Tuning a minibinder against an archaeal manganese transport regulator

The target is a manganese transport regulator from a Thermoproteota archaeon, possibly just one domain of it.

Target sequence: MCIIPILLIAMISKCSKRAVEDYLKTLIEKGGDRRYIRTSEVATRLNIKPPSVTEMFRRLQQLDLVEYKPGVGARLKAKGFKRALQIQRRSSLIQRFLEEILGLSEGEAKVEACKLEHVLSDKVMAAIEQILSSRKLGTLGENRNP

Starting 68-residue minibinder: SLNEALDVILDPVAEASYEARQQFLKVFDKYLDGADKEEVKADLLKLIDENDFSDEAKEKMREAVRNA

Folding the sequences together gives this model.
């Protein structure tokens, strides 16, 4: 085993938590738990250069999050699928909190949720979930159509 | 919390067939869209029973849901 993989892992951890999470979220959105997603599909979706996607796919494979096949693409492994769903849930709960509690518009809440999903602690996320559940218990069909 | 229960459920779900995973994802989406907690728990328990998980996994998943 060479020293380079240790340094690569450190660089991934330091520089790329947000990037790792964005890639996993993209892969699950495109059905990456079922099929290989091409480098070009991810590059277009994330608005980044294909060589950067290829490099990240190799890093995700080293982390056991995807199976990457050059010329085919990347497919989520079980660990990557679980991680992708965890991030997707975080984003959705944050968006609901911003809309329902803080009164942001749908568009504003979506943008802000994308920023926050990578940085909020598990403790804060649990509190957000509790607030959303408590408000729901106190709400009686507030959607009153004219 | 139901969020913590979902984390427990995801281990065996991630290893499951695509069709089983899709069934669970629909329930997760209902939860995220604000569905009633007890309705989500009932839906999860039904899916756990209906899908081909080991007896050990099913009991672990049921415990997590019941405690949510």
């Amino acid at each position: 085993m060479c020293i380079i993989p240790i340094l690569l892992i450190a660089m991934i951890s330091k520089c790329s938590k947000r990037a790792v999470e964005d890639y996993l979220k993209t892969l699950i959105e495109k059905g990456g738990d079922r099929r290989y997603i091409r480098t070009s599909e991810v590059a277009t979706r994330l608005n980044i250069k294909p060589p950067s996607v290829t490099e990240m796919f190799r890093r995700l494979q080293q982390l056991d999050l995807v199976e990457y096949k050059p010329g085919v693409g990347a497919r989520l492994k079980a660990k990557g699928f679980k991680r992708a769903l965890q991030i997707q849930r975080r984003s959705s709960l944050i968006q609901r909190f911003l809309e329902e509690i803080l009164g942001l518009s749908e568009g504003e809440a979506k943008v802000e949720a994308c920023k926050l999903e990578h940085v909020l602690s598990d403790k804060v996320m649990a509190a957000i979930e509790q607030i959303l559940s408590s408000r729901k218990l106190g709400t009686l069909g507030e959607n009153r159509n004219p | 919390s139901l969020n913590e229960a979902l984390d427990v459920i995801l281990d065996p779900v991630a290893e499951a067939s695509y069709e089983a995973r899709q069934q669970f994802l629909k329930v997760f989406d209902k939860y995220l869209d604000g569905a009633d907690k007890e309705e989500v728990k009932a839906d999860l328990l039904k899916l756990i029973d209906e899908n081909d998980f080991s007896d050990e996994a099913k009991e672990k998943m049921r415990e997590a849901v019941r405690n949510a």

The site is mostly helical. Target A78, F81 and L85 offer nonpolar surface, flanked by charged K82, R89 and E129, while a target loop contributes D33 and R34. The binder meets this site mainly with its first two helices.

Nothing here is measured in a lab: structures and outcomes alike are computed. Each design is made from, and compared with, the best so far, called the reference. Substitutions always refer to the binder.

Problem: What does N3→E/R21→M/R62→K do to the starting design?

Solution: It is expected to be a much weaker binder, with no reliable placement on the target. In helix 1, N3 hydrogen bonds to target R89; in helix 2, R21 pairs with target D33, which methionine cannot do. Either loss could matter. R62 has no steady contact.

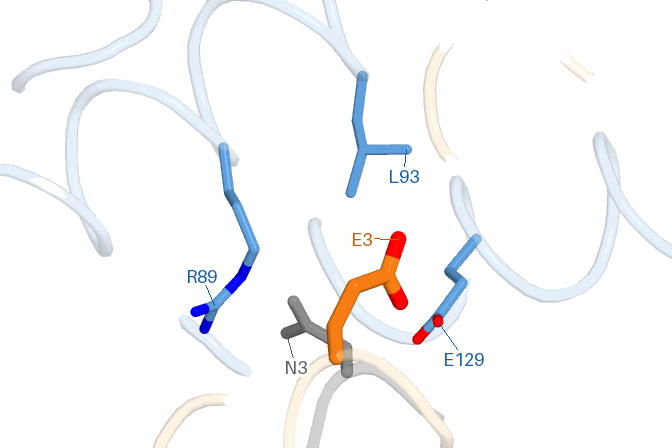
N3→E overlaid on the reference pose, old side chain gray, new orange, and target R89, L93 and E129 blue. Dashes in these pictures mark polar contacts in a single prediction; only those that persist from model to model count as bonds in the text.

Problem: How does S1→R/R21→L/Y31→F fare?

Solution: Again we expect a much weaker binder, and the model cannot settle on a pose. Terminal S1 and helix 2's Y31 both hydrogen bond to target E129 in the reference. Leucine also removes R21's charge, so the cause is unresolved.

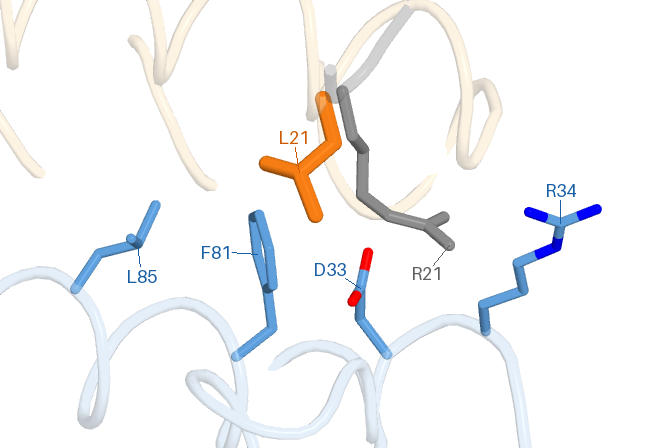
R21→L overlaid on the reference pose, with target D33, R34, F81 and L85.

Problem: What about S1→L/N3→H/R21→W?

Solution: This is expected to be a far weaker binder. Its docking is uncertain. Leucine lacks serine's hydroxyl, histidine changes N3's hydrogen-bonding geometry, and tryptophan cannot form a salt bridge with target D33.

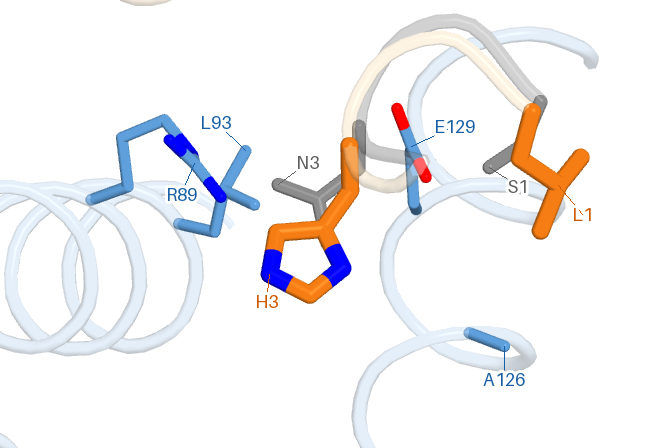
N3→H and S1→L overlaid on the reference pose, with target R89, L93, A126 and E129.

Problem: What follows from E15→N/Y31→F?

Solution: A stronger binder is expected, and it becomes the reference. F31 trades tyrosine's hydrogen bond to target E129 for packing on target R89, whose long side chain can support a ring. Position 15 only grazes target A78 either way. Binder L10 gains contact with target F81, though R21 loses its salt bridge.

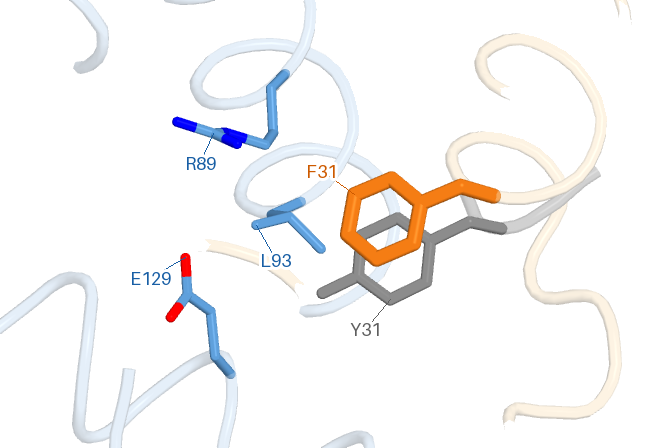
Y31→F with target R89, L93 and E129.

Problem: What happens with L32→A/D33→Q, late in helix 2?

Solution: The design is expected to be a weaker binder. L32 rests on target R89 and S92, whereas alanine only brushes target S92 and R96. Binder position 33 has no steady contact either way. Packing on target F81 and L85 also thins, so the cost may not be local.

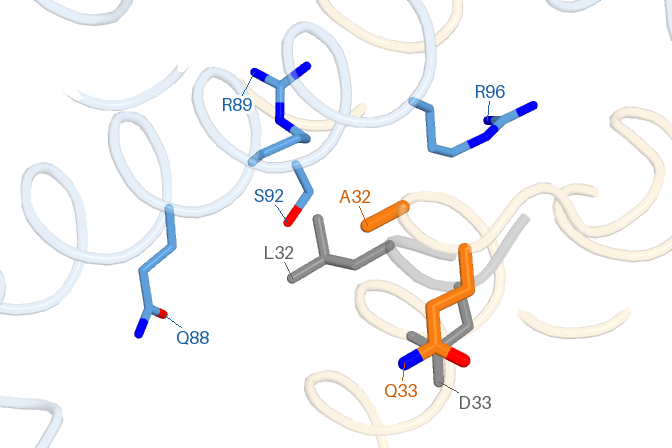
L32→A and D33→Q with target Q88, R89, S92 and R96.

Problem: How does E4→A/F31→H/K41→E compare?

Solution: Expect a weaker binder. The more polar H31 gives up phenylalanine's packing on target R89 and just skims target R96. Positions 4 and 41 make no steady contact, making the ring the likeliest cause.

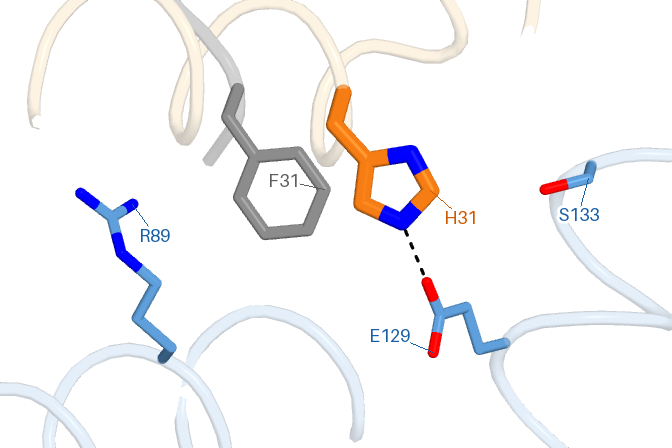
F31→H with target R89, E129 and S133.

Problem: What does E4→Y/Y18→W/F28→L bring?

Solution: It too is expected to be a weaker binder. In helix 2, F28 spans target L85, Q88 and R89, but the smaller leucine reaches only L85, a plausible cost. W18 lies against target R34 as tyrosine does, and Y4 stays off the interface.

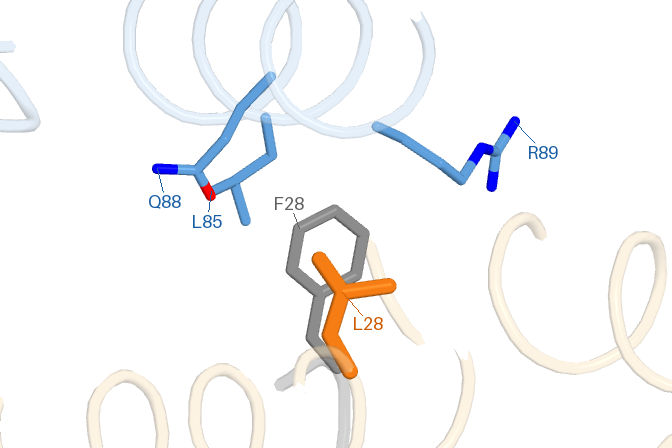
F28→L with target L85, Q88 and R89.

Problem: What is the effect of A16→S/L25→K/L32→A/K37→R?

Solution: This is expected to be a stronger binder, and all four substitutions carry forward. R37, in helix 3, gains a salt bridge to target E129, and binder R21 regains its bridge to target D33. K25 still lies on target L85 but leaves F81, while S16 makes no steady contact. A32 again loses packing, perhaps offset by those charge pairs.

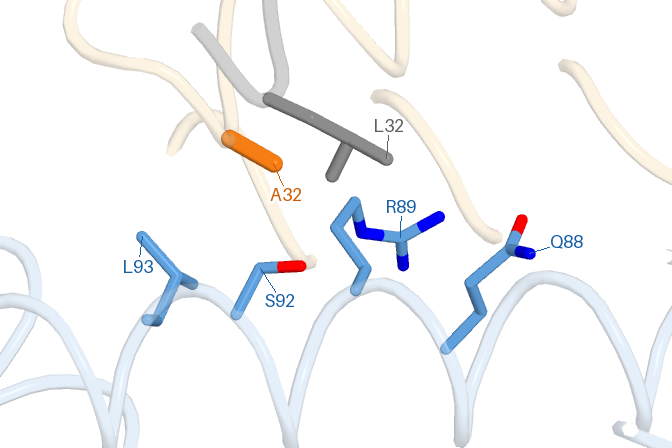
L32→A with target Q88, R89, S92 and L93.

Problem: Where does L6→A/D11→I/F28→M lead?

Solution: To what is expected to be a much weaker binder, without a dependable pose. Alanine shortens helix 1's reach toward target R89, isoleucine cannot replace D11's salt bridge to target K82, and methionine removes the ring on target L85.

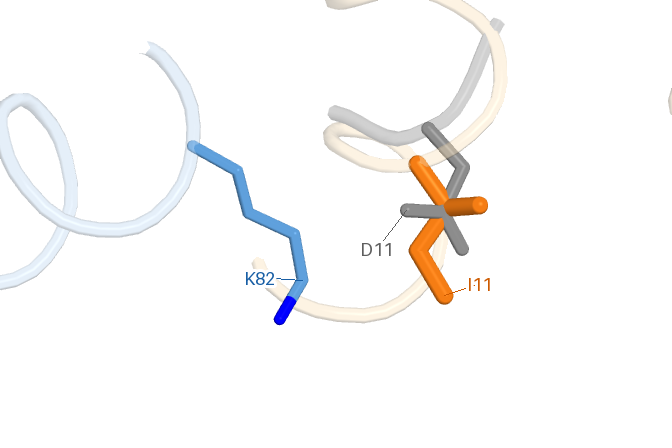
D11→I with target K82.

Problem: How about N3→E/R21→K/D55→E?

Solution: The expectation is a far weaker binder. No convincing complex emerges. E3 puts an acid where asparagine hydrogen bonds to target E129, inviting repulsion. Lysine keeps R21's charge but lacks its broad hydrogen-bonding head. D55 lies off the interface.

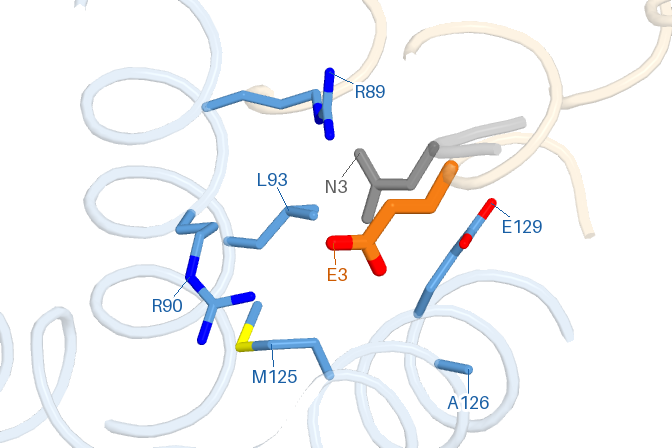
N3→E with target R89, R90, L93, M125, A126 and E129.

Problem: What comes of R21→H/A32→Y?

Solution: The pair is expected to make a much weaker binder. H21 still touches target F81 but loses both the salt bridge and the hydrogen bond to target D33. Y32 packs on target R89 and S92 and hydrogen bonds to target L85's backbone, so added contact does not guarantee improvement.

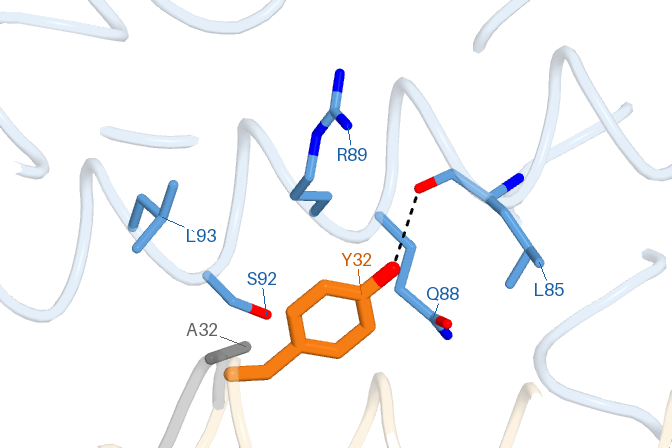
A32→Y with target L85, Q88, R89, S92 and L93.

Problem: What does N3→D/L10→R/F31→M change?

Solution: A much weaker binder is expected, its position unresolved. L10 sits in helix 1 against target K82, L85 and Q86, where arginine would probably meet repulsion from K82. D3 brings negative charge near target E129, and M31 removes the ring on target R89, L93 and E129.

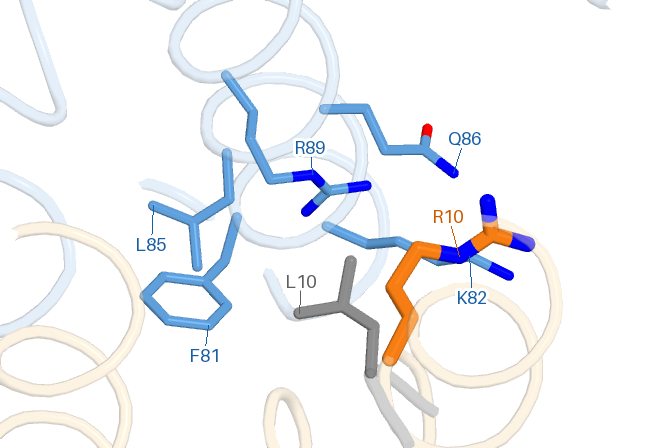
L10→R overlaid on the reference pose, with target F81, K82, L85, Q86 and R89.

Problem: How does L10→F/R21→M/D33→E perform?

Solution: It is expected to be a weaker binder, and it docks differently. M21 leaves target D33 for target F81, K82 and L85, while F10 shifts from target K82 toward R89. Binder E33 makes no steady contact. Losing the loop anchor may let the binder slide.

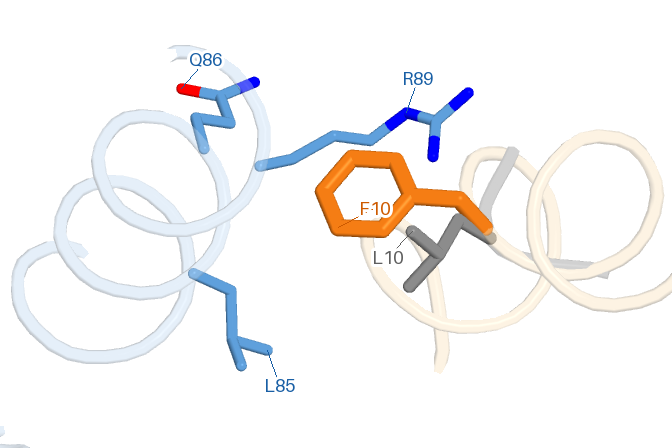
L10→F with the old binder overlaid on the new pose, beside target L85, Q86 and R89.

Problem: And D7→P/L10→F/A32→L/D33→I?

Solution: We expect a far weaker binder, with no trustworthy pose. D7 hydrogen bonds to target Q86 and pairs with target R89. Proline can do neither and may kink helix 1, although the bulkier F10 and L32 or nonpolar I33 could contribute.

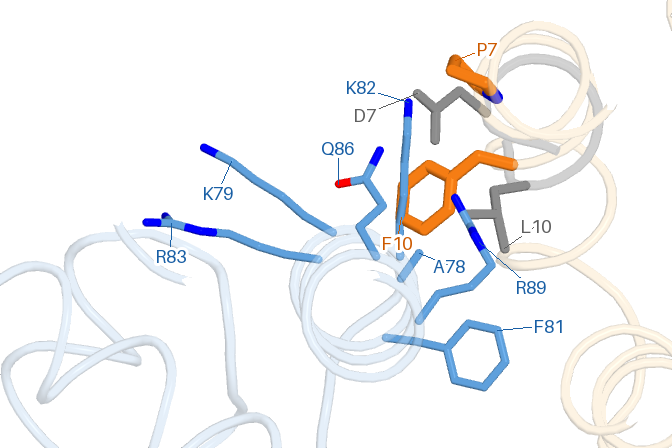
L10→F and D7→P overlaid on the reference pose, with target A78, K79, F81, K82, R83, Q86 and R89.

Problem: What results from I9→V/K30→R/D33→Q?

Solution: This design is expected to be a stronger binder and takes over as the reference. Positions 9 and 30 make no steady contact, and binder 33 only grazes target R96 before and after. Binder A32 settles onto target R89 while L10 leaves target Q86. These contacts do not clearly explain the gain.

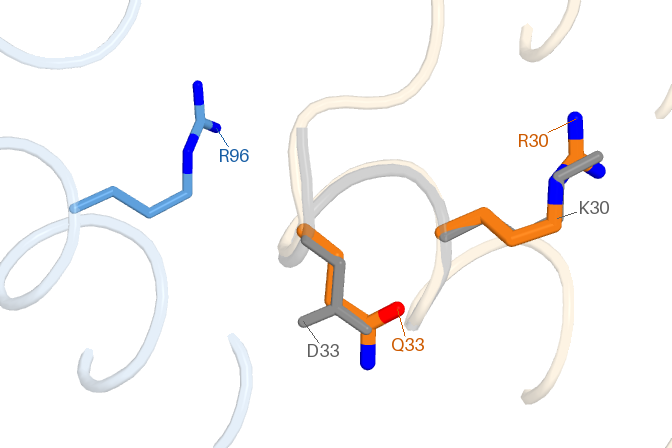
D33→Q and K30→R with target R96.

Problem: What do we get from L2→R/A14→G/G34→L?

Solution: A design expected to be a much weaker binder, which the model cannot place reliably. Glycine removes A14's methyl from target A78 and F81 and may loosen helix 1. L2 bonds to target E129 through its backbone, and replacing G34, near target R96, could strain the binder's loop.

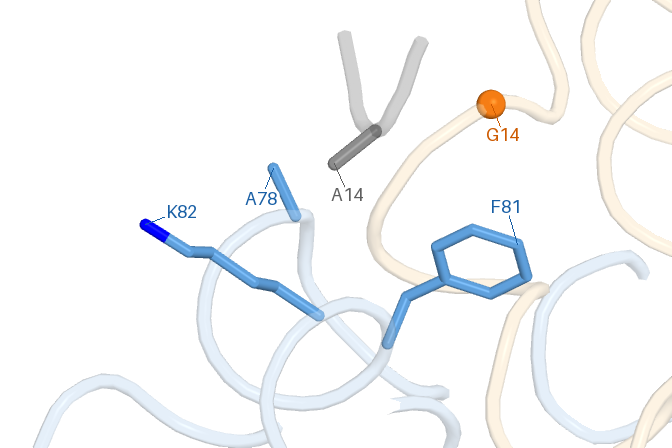
A14→G overlaid on the reference pose, with target A78, F81 and K82.

Problem: What is the outcome of E4→K/L6→I/A32→S?

Solution: It is expected to be a stronger binder, making it the new reference. I6 preserves packing on target R89, while S32 touches that region only lightly. Position 4 goes from skimming target A126 to skimming target D122. Lysine may suit that acid, but no salt bridge forms and the contacts leave the gain unexplained.

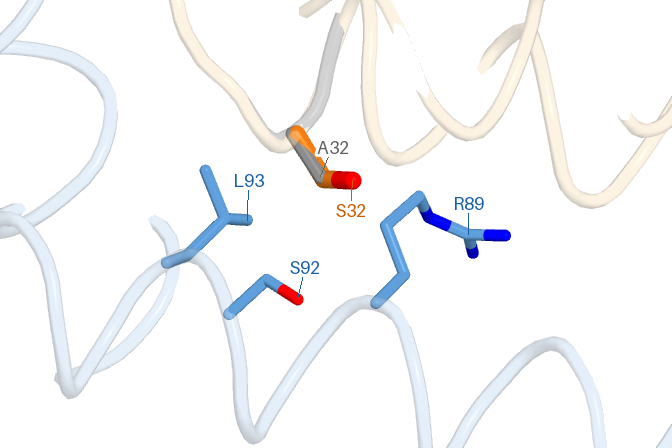
A32→S with target R89, S92 and L93.

Problem: How does I6→Q/L10→I/A14→S turn out?

Solution: A far weaker binder is expected, lacking a settled pose. Glutamine and serine add polarity where the binder packs on target R89 and A78, and isoleucine reshapes the contact with target K82 and L85. Together they probably spoil helix 1's nonpolar face.

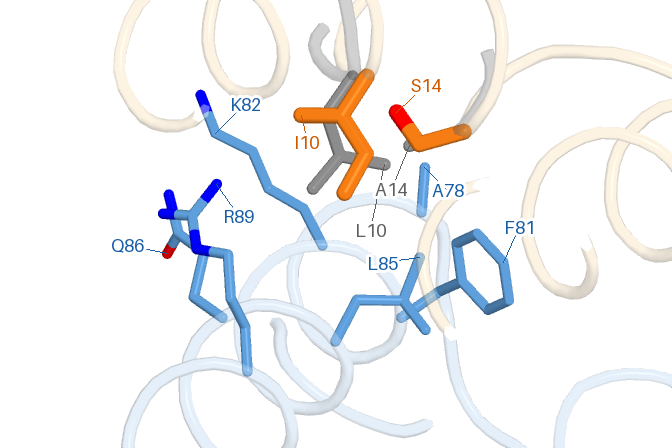
L10→I and A14→S with target A78, F81, K82, L85, Q86 and R89.

Problem: What happens with N15→E/F31→Y/S32→L?

Solution: Restoring these starting residues is expected to give a much weaker binder. Y31 regains its hydrogen bond to target E129 but loses packing on target R89, L93 and E129. L32 packs on target R89, S92 and L93, and E15 still just brushes target A78. The lost ring packing is a plausible cause, though it is not isolated.

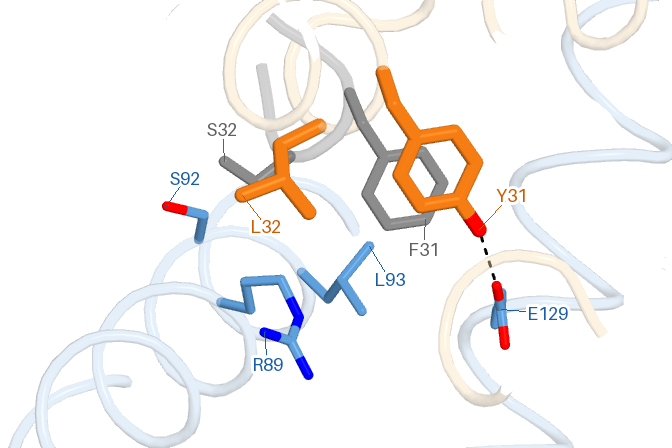
S32→L and F31→Y with target R89, S92, L93 and E129.

The best design is the reference completed by E4→K/L6→I/A32→S. It is expected to be a much stronger binder than the start, and its interface is modelled with confidence. Overall it carries E4→K/L6→I/I9→V/E15→N/A16→S/L25→K/K30→R/Y31→F/L32→S/D33→Q/K37→R.

Final sequence: SLNKAIDVVLDPVANSSYEARQQFKKVFDRFSQGADREEVKADLLKLIDENDFSDEAKEKMREAVRNA

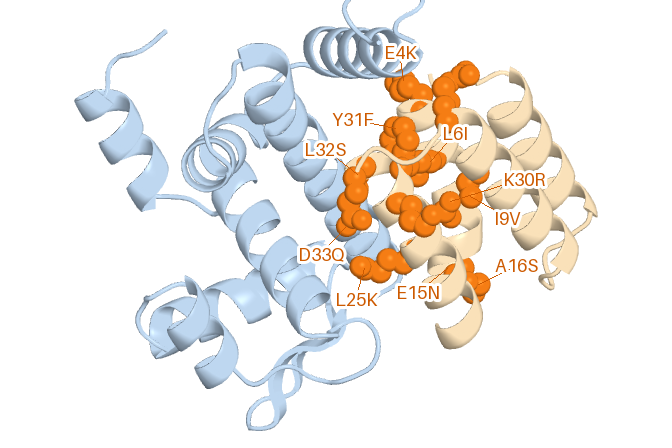
The final complex, target pale blue and binder pale orange, with side chains that differ from the start as orange spheres.

What does this target want? Substitutions always come in groups here, so single-position preferences are inferences. The predictions favor a nonpolar stripe on helix 1: leucine or isoleucine at 6 against target R89, leucine at 10 against target K82 and L85, and alanine at 14 against target A78. On helix 2 they favor phenylalanine at 28 on target L85 and at 31 on target R89, L93 and E129. Binder Y18 rests on target R34, and position 25 accepts lysine over target L85.

Around that core, the predictions favor matched polar partners: binder D7 with target Q86 and R89, binder D11 with target K82, binder S1 and N3 with target E129, and binder R21 with target D33. Every design replacing N3 or R21 is predicted to bind more weakly, even with lysine at 21. Position 32 can be small, since its extra packing does not reliably help. The changes to avoid are acids at 3, proline at 7, and added polarity or altered shape at 10 and 14.